Interviewer: What surface does this nanobody cover on its target, a STAS-like domain-containing protein from Pasteurellaceae?

The target sequence: MNTIIVEDLIGSQIAVSMPLGDKLHEKIIESFSSQEMVELNFINIDTYATPFFNASIGRLLKDYSIIELQEKLKFTNISEGGRNLLNRVIANAIEFYKNPDEIKKYVNELGEV

The starting nanobody: DVQLVESGGGLVQPGGSLRLSCVASGFTFDDHAMGWVRQAPGKGLEWVSDIYFTDFKLYADSVKGRFAISRDNAKNTLYLQMNRLKPEDTAVYYCARHSYRKGSPGGYVIDIAGQGTQVTVSS

Structure prediction before any mutation:
């Protein structure tokens, strides 16, 4: 497991800006090349905003399905407010990149059990 | 080996509620997206709901606002709270594990390893 302490990476307890999100995104992509699961540890992050999560996580859904990301990423020590914001960002990114339609199509093609 | 054991189904009147459970074993539960699919008599599988990450949830249009998916990773258990049930919700409900697989159609596979649990909504 490869752990990224987000506060250490971005140098701030305030995770609100696109440039800080870009730093995290680049570290995630770099870490994916090692084929280890990546833990994103949000300990001591006090404040989150949409630009940060759009740049860091939402953008991953362009190239990675949500199924693949589930198996590659873990989120730890994220606050309830941070989690709710992240989930809204993910929902918007899935709609933008149309990931849910692929999942629905596969289930329908399985037929009867 | 993957094991999924569904329970909580039953006979209920229209407008009633049921809570389904799925106990998982044989894999690292929190590493996988989970969901519910259902099969009505004489029909194919229908996707119902999925849950991802830190509680990101998706629902089929036919159940949105009435059903609530949840999971308890400490108990390796997936839930489906079903409210305001309608006769068209009558089906066998299966717990499904999602796994990423490069090269598969759509890039993933769905494991439906349990026997399912019957939900019957009738007067």

Designer: A mostly helical, largely hydrophobic one. Binder Phe53 sits among target Ile66, Leu69, Phe75 and Ile90, while other binder residues cover target Ile67 and the helix bearing Tyr106 and Leu110. Numbering is sequential along each chain, without an antibody scheme. Every structure here is predicted, and the binding outcomes are computed from those models rather than measured.

Interviewer: What happens with H32Y and Y52I together?

Designer: Binder His32 grazes target Gln70 and Glu71, and binder Tyr52 rests on target Ile66 and Ile67. Predicted binding is stronger, so this mutant becomes the parent, the design that further mutations build on. The pose shifts, with Ile52 keeping both isoleucine contacts and Tyr32 brushing target Gln70. Neither mutation can be credited alone.

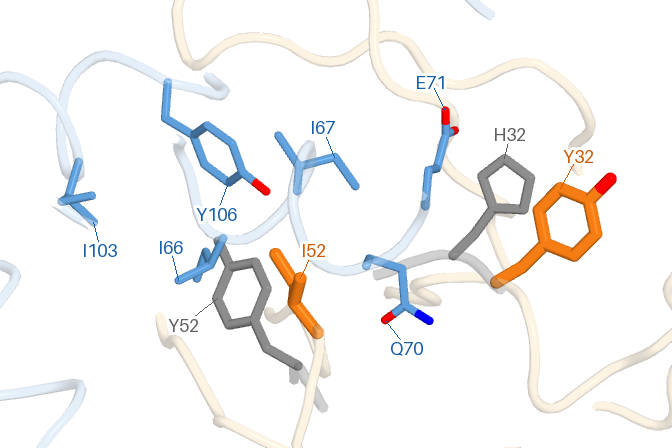
Y52I and H32Y near target Ile66, Ile67 and Gln70, with old side chains gray, new ones orange and target residues blue. Here and below, any dashes link polar atoms that lie close in one sampled model; the text goes by what most predictions agree on, which may be fewer bonds.

Interviewer: And H98R?

Designer: Binder His98 lightly touches target Ile67. Predicted affinity falls, and the parent stays. Arg98 hydrogen-bonds to the backbone of target Val107 and Glu109, but those bonds may not repay the cost of removing water from a charged group.

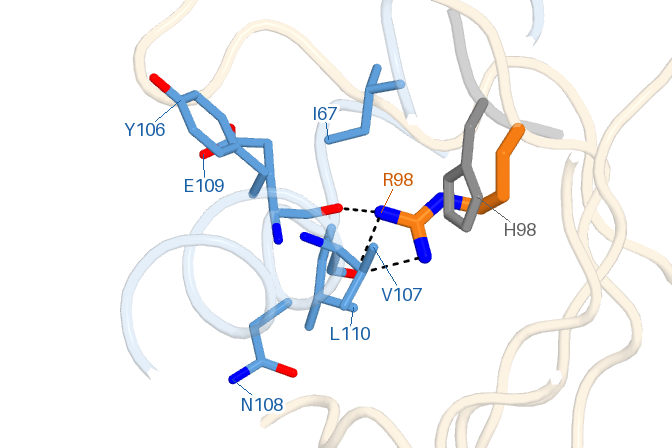
H98R beside target Ile67, Val107 and Glu109.

Interviewer: What about I52Q with Y100H?

Designer: Binder Ile52 covers target Ile66 and Ile67. Binder Tyr100 lies against target Ile67, Glu68 and Glu71, with a backbone hydrogen bond to the last. Predicted binding is much weaker, and no reliable pose emerges. Both replacements are more polar, which may suit target Ile67 poorly.

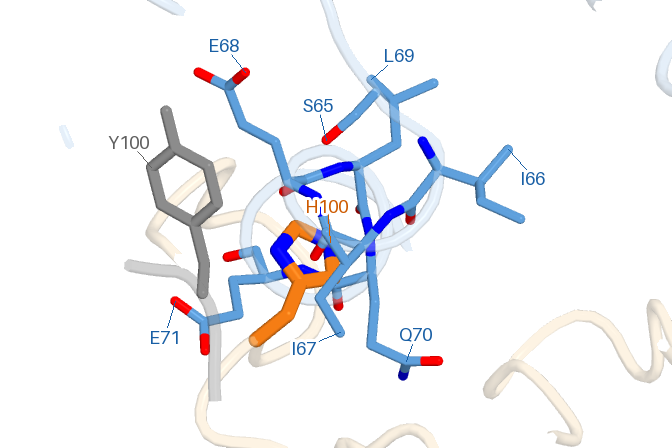
Y100H laid onto the parent's pose, near target Ile67, Glu68 and Glu71.

Interviewer: How does Y108F fare?

Designer: Binder Tyr108 contacts target Ile67, Tyr106 and Val107. Predicted affinity is essentially unchanged, so tyrosine stays. Phe108 meets target Ile67, Ile103 and Tyr106, suggesting that the hydroxyl adds little.

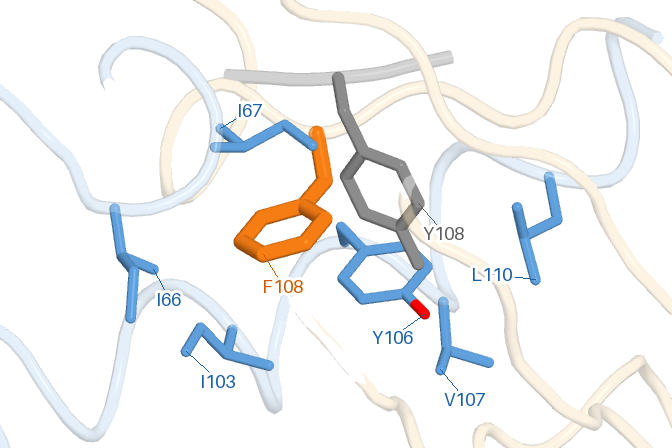
Y108F among target Ile67, Ile103, Tyr106 and Val107.

Interviewer: And D50T with D55I?

Designer: Binder Asp50 just reaches target Val107, and binder Asp55 skims target Arg83 and Asn87. The pair is expected to hurt greatly. The mutant cannot be placed with confidence, and such light original contacts don't explain the loss.

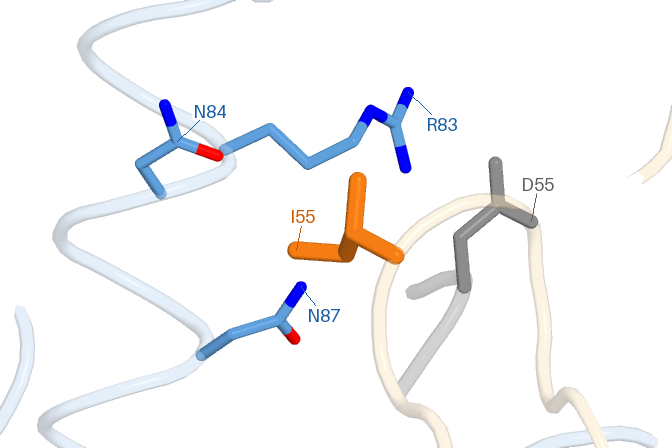
D55I laid onto the parent's pose, near target Arg83, Asn84 and Asn87.

Interviewer: What does V109Y do?

Designer: Binder Val109 has no consistent contact with the target. Predicted affinity falls sharply, leaving no dependable pose. A bulky ring might disturb the nanobody's long binding loop, though the contacts cannot show that.

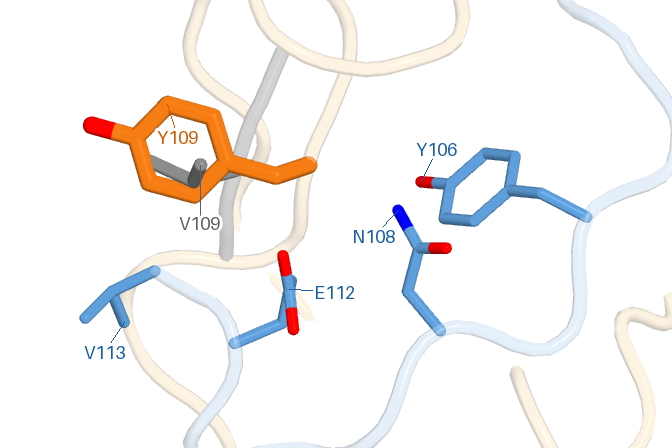
V109Y with target Tyr106, Asn108, Glu112 and Val113.

Interviewer: And G106Y, in the same loop?

Designer: Binder Gly106 brushes target Ile67 and Tyr106. Predicted binding is far weaker, and the pose is uncertain. Glycine takes little room and allows unusual backbone angles, and the loop may need either property.

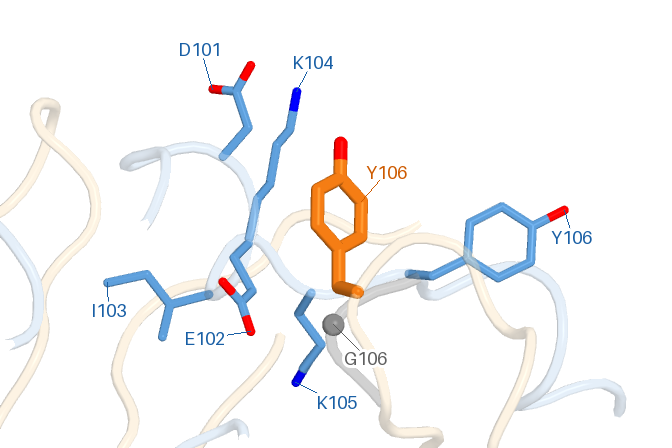
G106Y beside target Glu102, Lys105 and Tyr106.

Interviewer: What comes of Y32Q with F53S?

Designer: Binder Tyr32 grazes target Gln70. Binder Phe53 makes a backbone hydrogen bond to that glutamine and nestles among target Ile57, Ile66, Leu69, Leu73, Phe75 and Ile90. Predicted affinity is much lower, with no trustworthy pose. Serine probably leaves that hydrophobic pocket unfilled, although Y32Q may contribute.

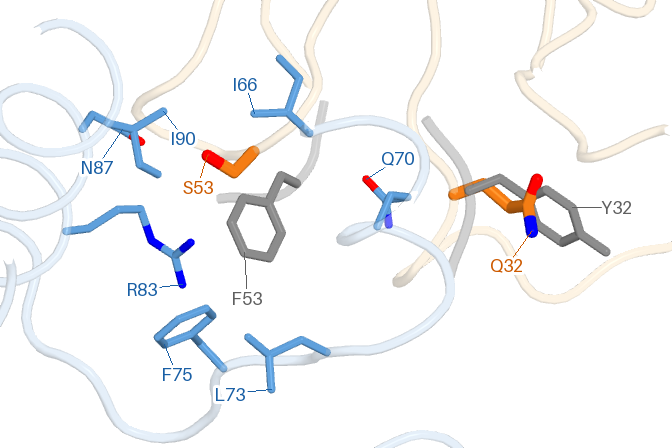
F53S and Y32Q laid onto the parent's pose, near target Ile66, Gln70, Phe75 and Ile90.

Interviewer: What about T54V?

Designer: Binder Thr54 touches target Phe75, Leu86 and Ile90. It hydrogen-bonds to target Asn87 and has backbone bonds to that residue and Arg83. Predicted affinity rises, and this becomes the parent. Val54 keeps the hydrophobic contacts and the backbone bond to Asn87, and now rests against Arg83. Replacing a hydroxyl with a methyl plausibly suits this greasy patch without adding bulk. Binder Asp30 and Asp55 also gain backbone bonds, to target Gln70 and Asn87 respectively.

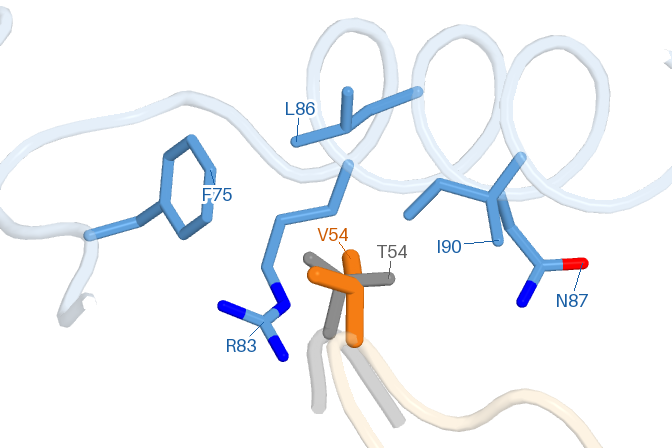
T54V among target Phe75, Arg83, Leu86, Asn87 and Ile90.

Interviewer: And I52M with F53S?

Designer: Binder Ile52 lies on target Ile66 and Ile67, while binder Phe53 fills its pocket. Predicted binding is far weaker. No convincing pose results. Losing the ring is again a likely cause, but serine again arrives with another mutation.

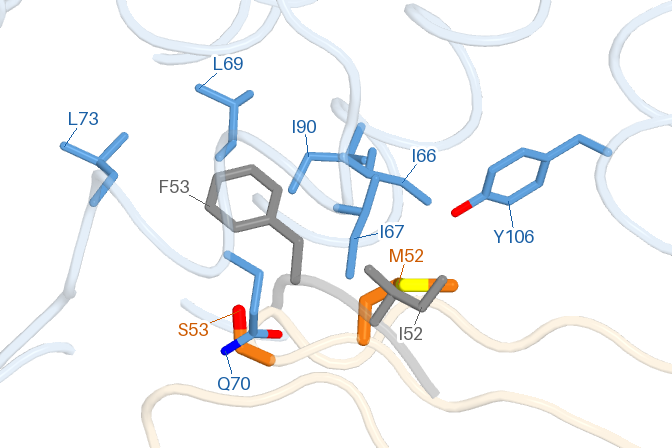
F53S and I52M laid onto the parent's pose, near target Ile66, Ile67, Leu69 and Ile90.

Interviewer: How do Y59I and Y108E fare together?

Designer: Binder Tyr59 makes no lasting target contact, and binder Tyr108 leans on target Ile67 and Tyr106. Predicted affinity falls steeply. In a shifted pose, Glu108 keeps only Ile67. A carboxylate may be unwelcome on a hydrophobic patch flanked by glutamates, though Y59I could also matter.

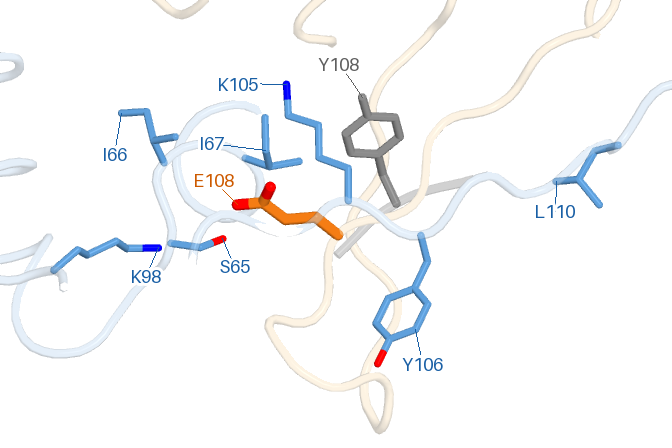
Y108E near target Ile67, Tyr106 and Leu110.

Interviewer: What about F53M alone?

Designer: Binder Phe53 occupies the pocket, reaching target Ile57, Leu73 and Ile90. This mutation is expected to hurt badly. Met53 loses those contacts while keeping target Ile66, Leu69, Gln70 and Phe75, and the backbone bond. Hydrophobicity alone seems insufficient, and the pocket probably needs the broad, rigid ring.

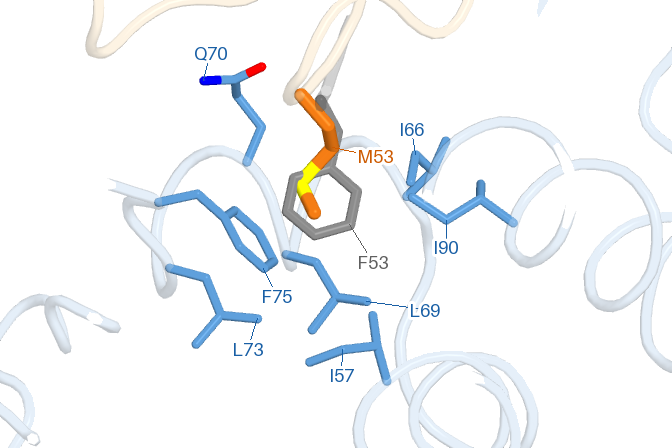
F53M among target Ile57, Ile66, Leu69, Leu73, Phe75 and Ile90.

Interviewer: And D50F with G106F?

Designer: In this parent, binder Asp50 has no stable target contact, and binder Gly106 skims target Ile67 and Tyr106. Predicted binding is much weaker. Phe50 reaches target Ile67 and Ile103, and Phe106 meets target Glu102, Lys105 and Tyr106. However, the pose moves, and binder Val54 and Asp55 lose their respective links to target Ile90 and Asn87. The rings may gain contacts at the expense of the overall fit.

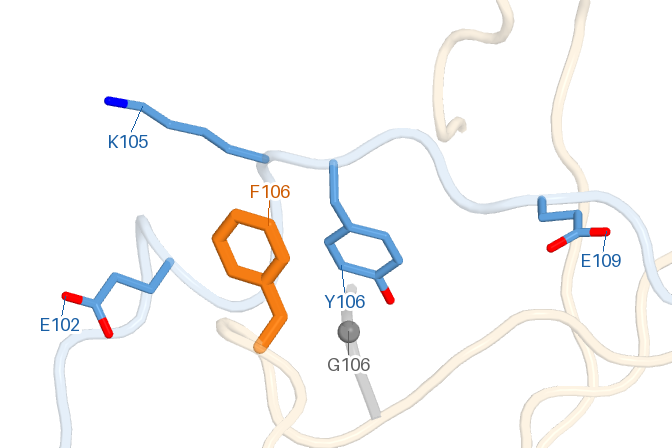
G106F beside target Glu102, Lys105, Tyr106 and Glu109.

Interviewer: What does G107L do?

Designer: Binder Gly107 only brushes target Ile67. Predicted affinity is far lower. Leu107 meets target Lys105 in an altered pose, and binder Asp55 loses its backbone bond to target Asn87. A salt bridge from binder Asp61 to target Lys104 also disappears. This glycine may likewise help shape the loop.

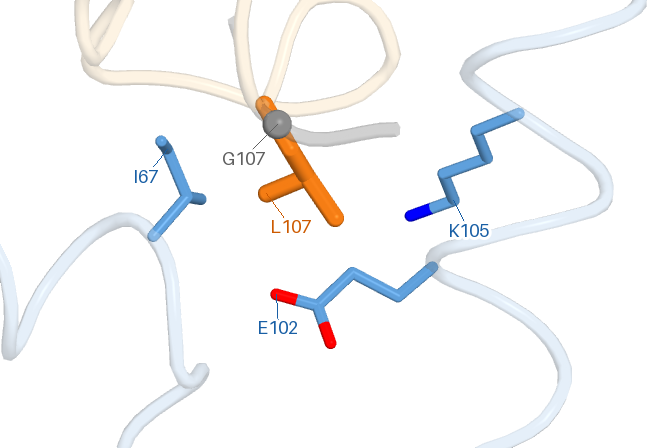
G107L near target Ile67, Glu102 and Lys105.

Interviewer: What about I52Y with Y108R?

Designer: Binder Ile52 touches target Ile66 and Ile67, and binder Tyr108 touches target Ile67 and Tyr106. The pair is expected to help, giving a new parent. Both replacements keep those partners, while binder Phe56 gains contact with target Asn87 and Ile90, including a backbone bond to Asn87. Arginine's long chain can pack, and its charge may suit the target's nearby glutamates. No salt bridge appears for it, though, and the restored Tyr52 could equally be responsible.

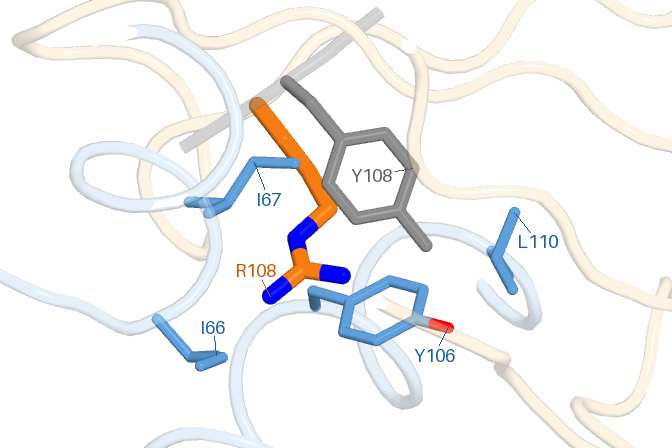
Y108R beside target Ile66, Ile67, Tyr106 and Leu110.

Interviewer: And Y32Q alone?

Designer: Binder Tyr32 lightly touches target Gln70. Predicted binding is weaker, so tyrosine stays. Gln32 makes the same faint contact, but binder Phe53 loses target Ile90, binder Pro105 loses target Glu109, and binder Tyr100 loses a hydrogen bond to target Glu68. The ring may support the binding loops indirectly.

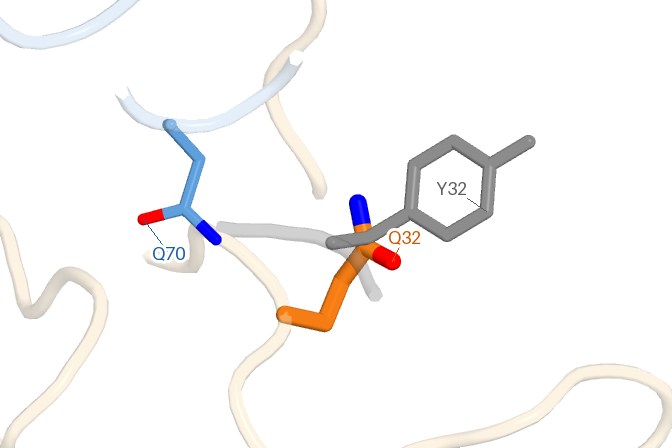
Y32Q beside target Gln70.

Interviewer: Which design comes out best overall?

Designer: The one carrying H32Y, T54V and Y108R, with position 52 back to tyrosine. Its predicted binding is much stronger than the starting nanobody's, and its interface is modelled with confidence.

Its sequence: DVQLVESGGGLVQPGGSLRLSCVASGFTFDDYAMGWVRQAPGKGLEWVSDIYFVDFKLYADSVKGRFAISRDNAKNTLYLQMNRLKPEDTAVYYCARHSYRKGSPGGRVIDIAGQGTQVTVSS

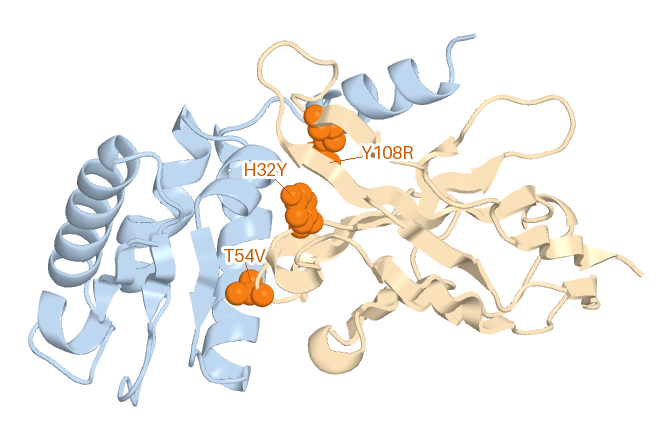
The final complex, with the target pale blue, the binder pale orange and the side chains of H32Y, T54V and Y108R as orange spheres.

Interviewer: So what does this target want from a binder?

Designer: The predictions favor phenylalanine at binder position 53, filling the pocket around target Ile66, Leu69, Phe75 and Ile90. Beside it, they favor a small nonpolar valine at 54, against target Phe75 and Leu86. Binder Phe56 covers the helix bearing target Ile90, and backbone hydrogen bonds tie this loop to target Gln70 and Asn87.

Around target Ile67, the favored designs offer nonpolar surface: tyrosine or isoleucine at binder position 52, tyrosine at 100, and an aromatic ring or arginine at 108 that also reaches target Tyr106. At binder position 32, tyrosine is preferred to glutamine despite little direct contact.

The predictions argue against replacing the ring at binder position 53, putting arginine at 98, or adding bulk at Gly106, Gly107 or Val109. Glutamine at 52, glutamate at 108 and replacements for binder Asp50 or Asp55 also look unfavorable, though those appear only in paired mutations.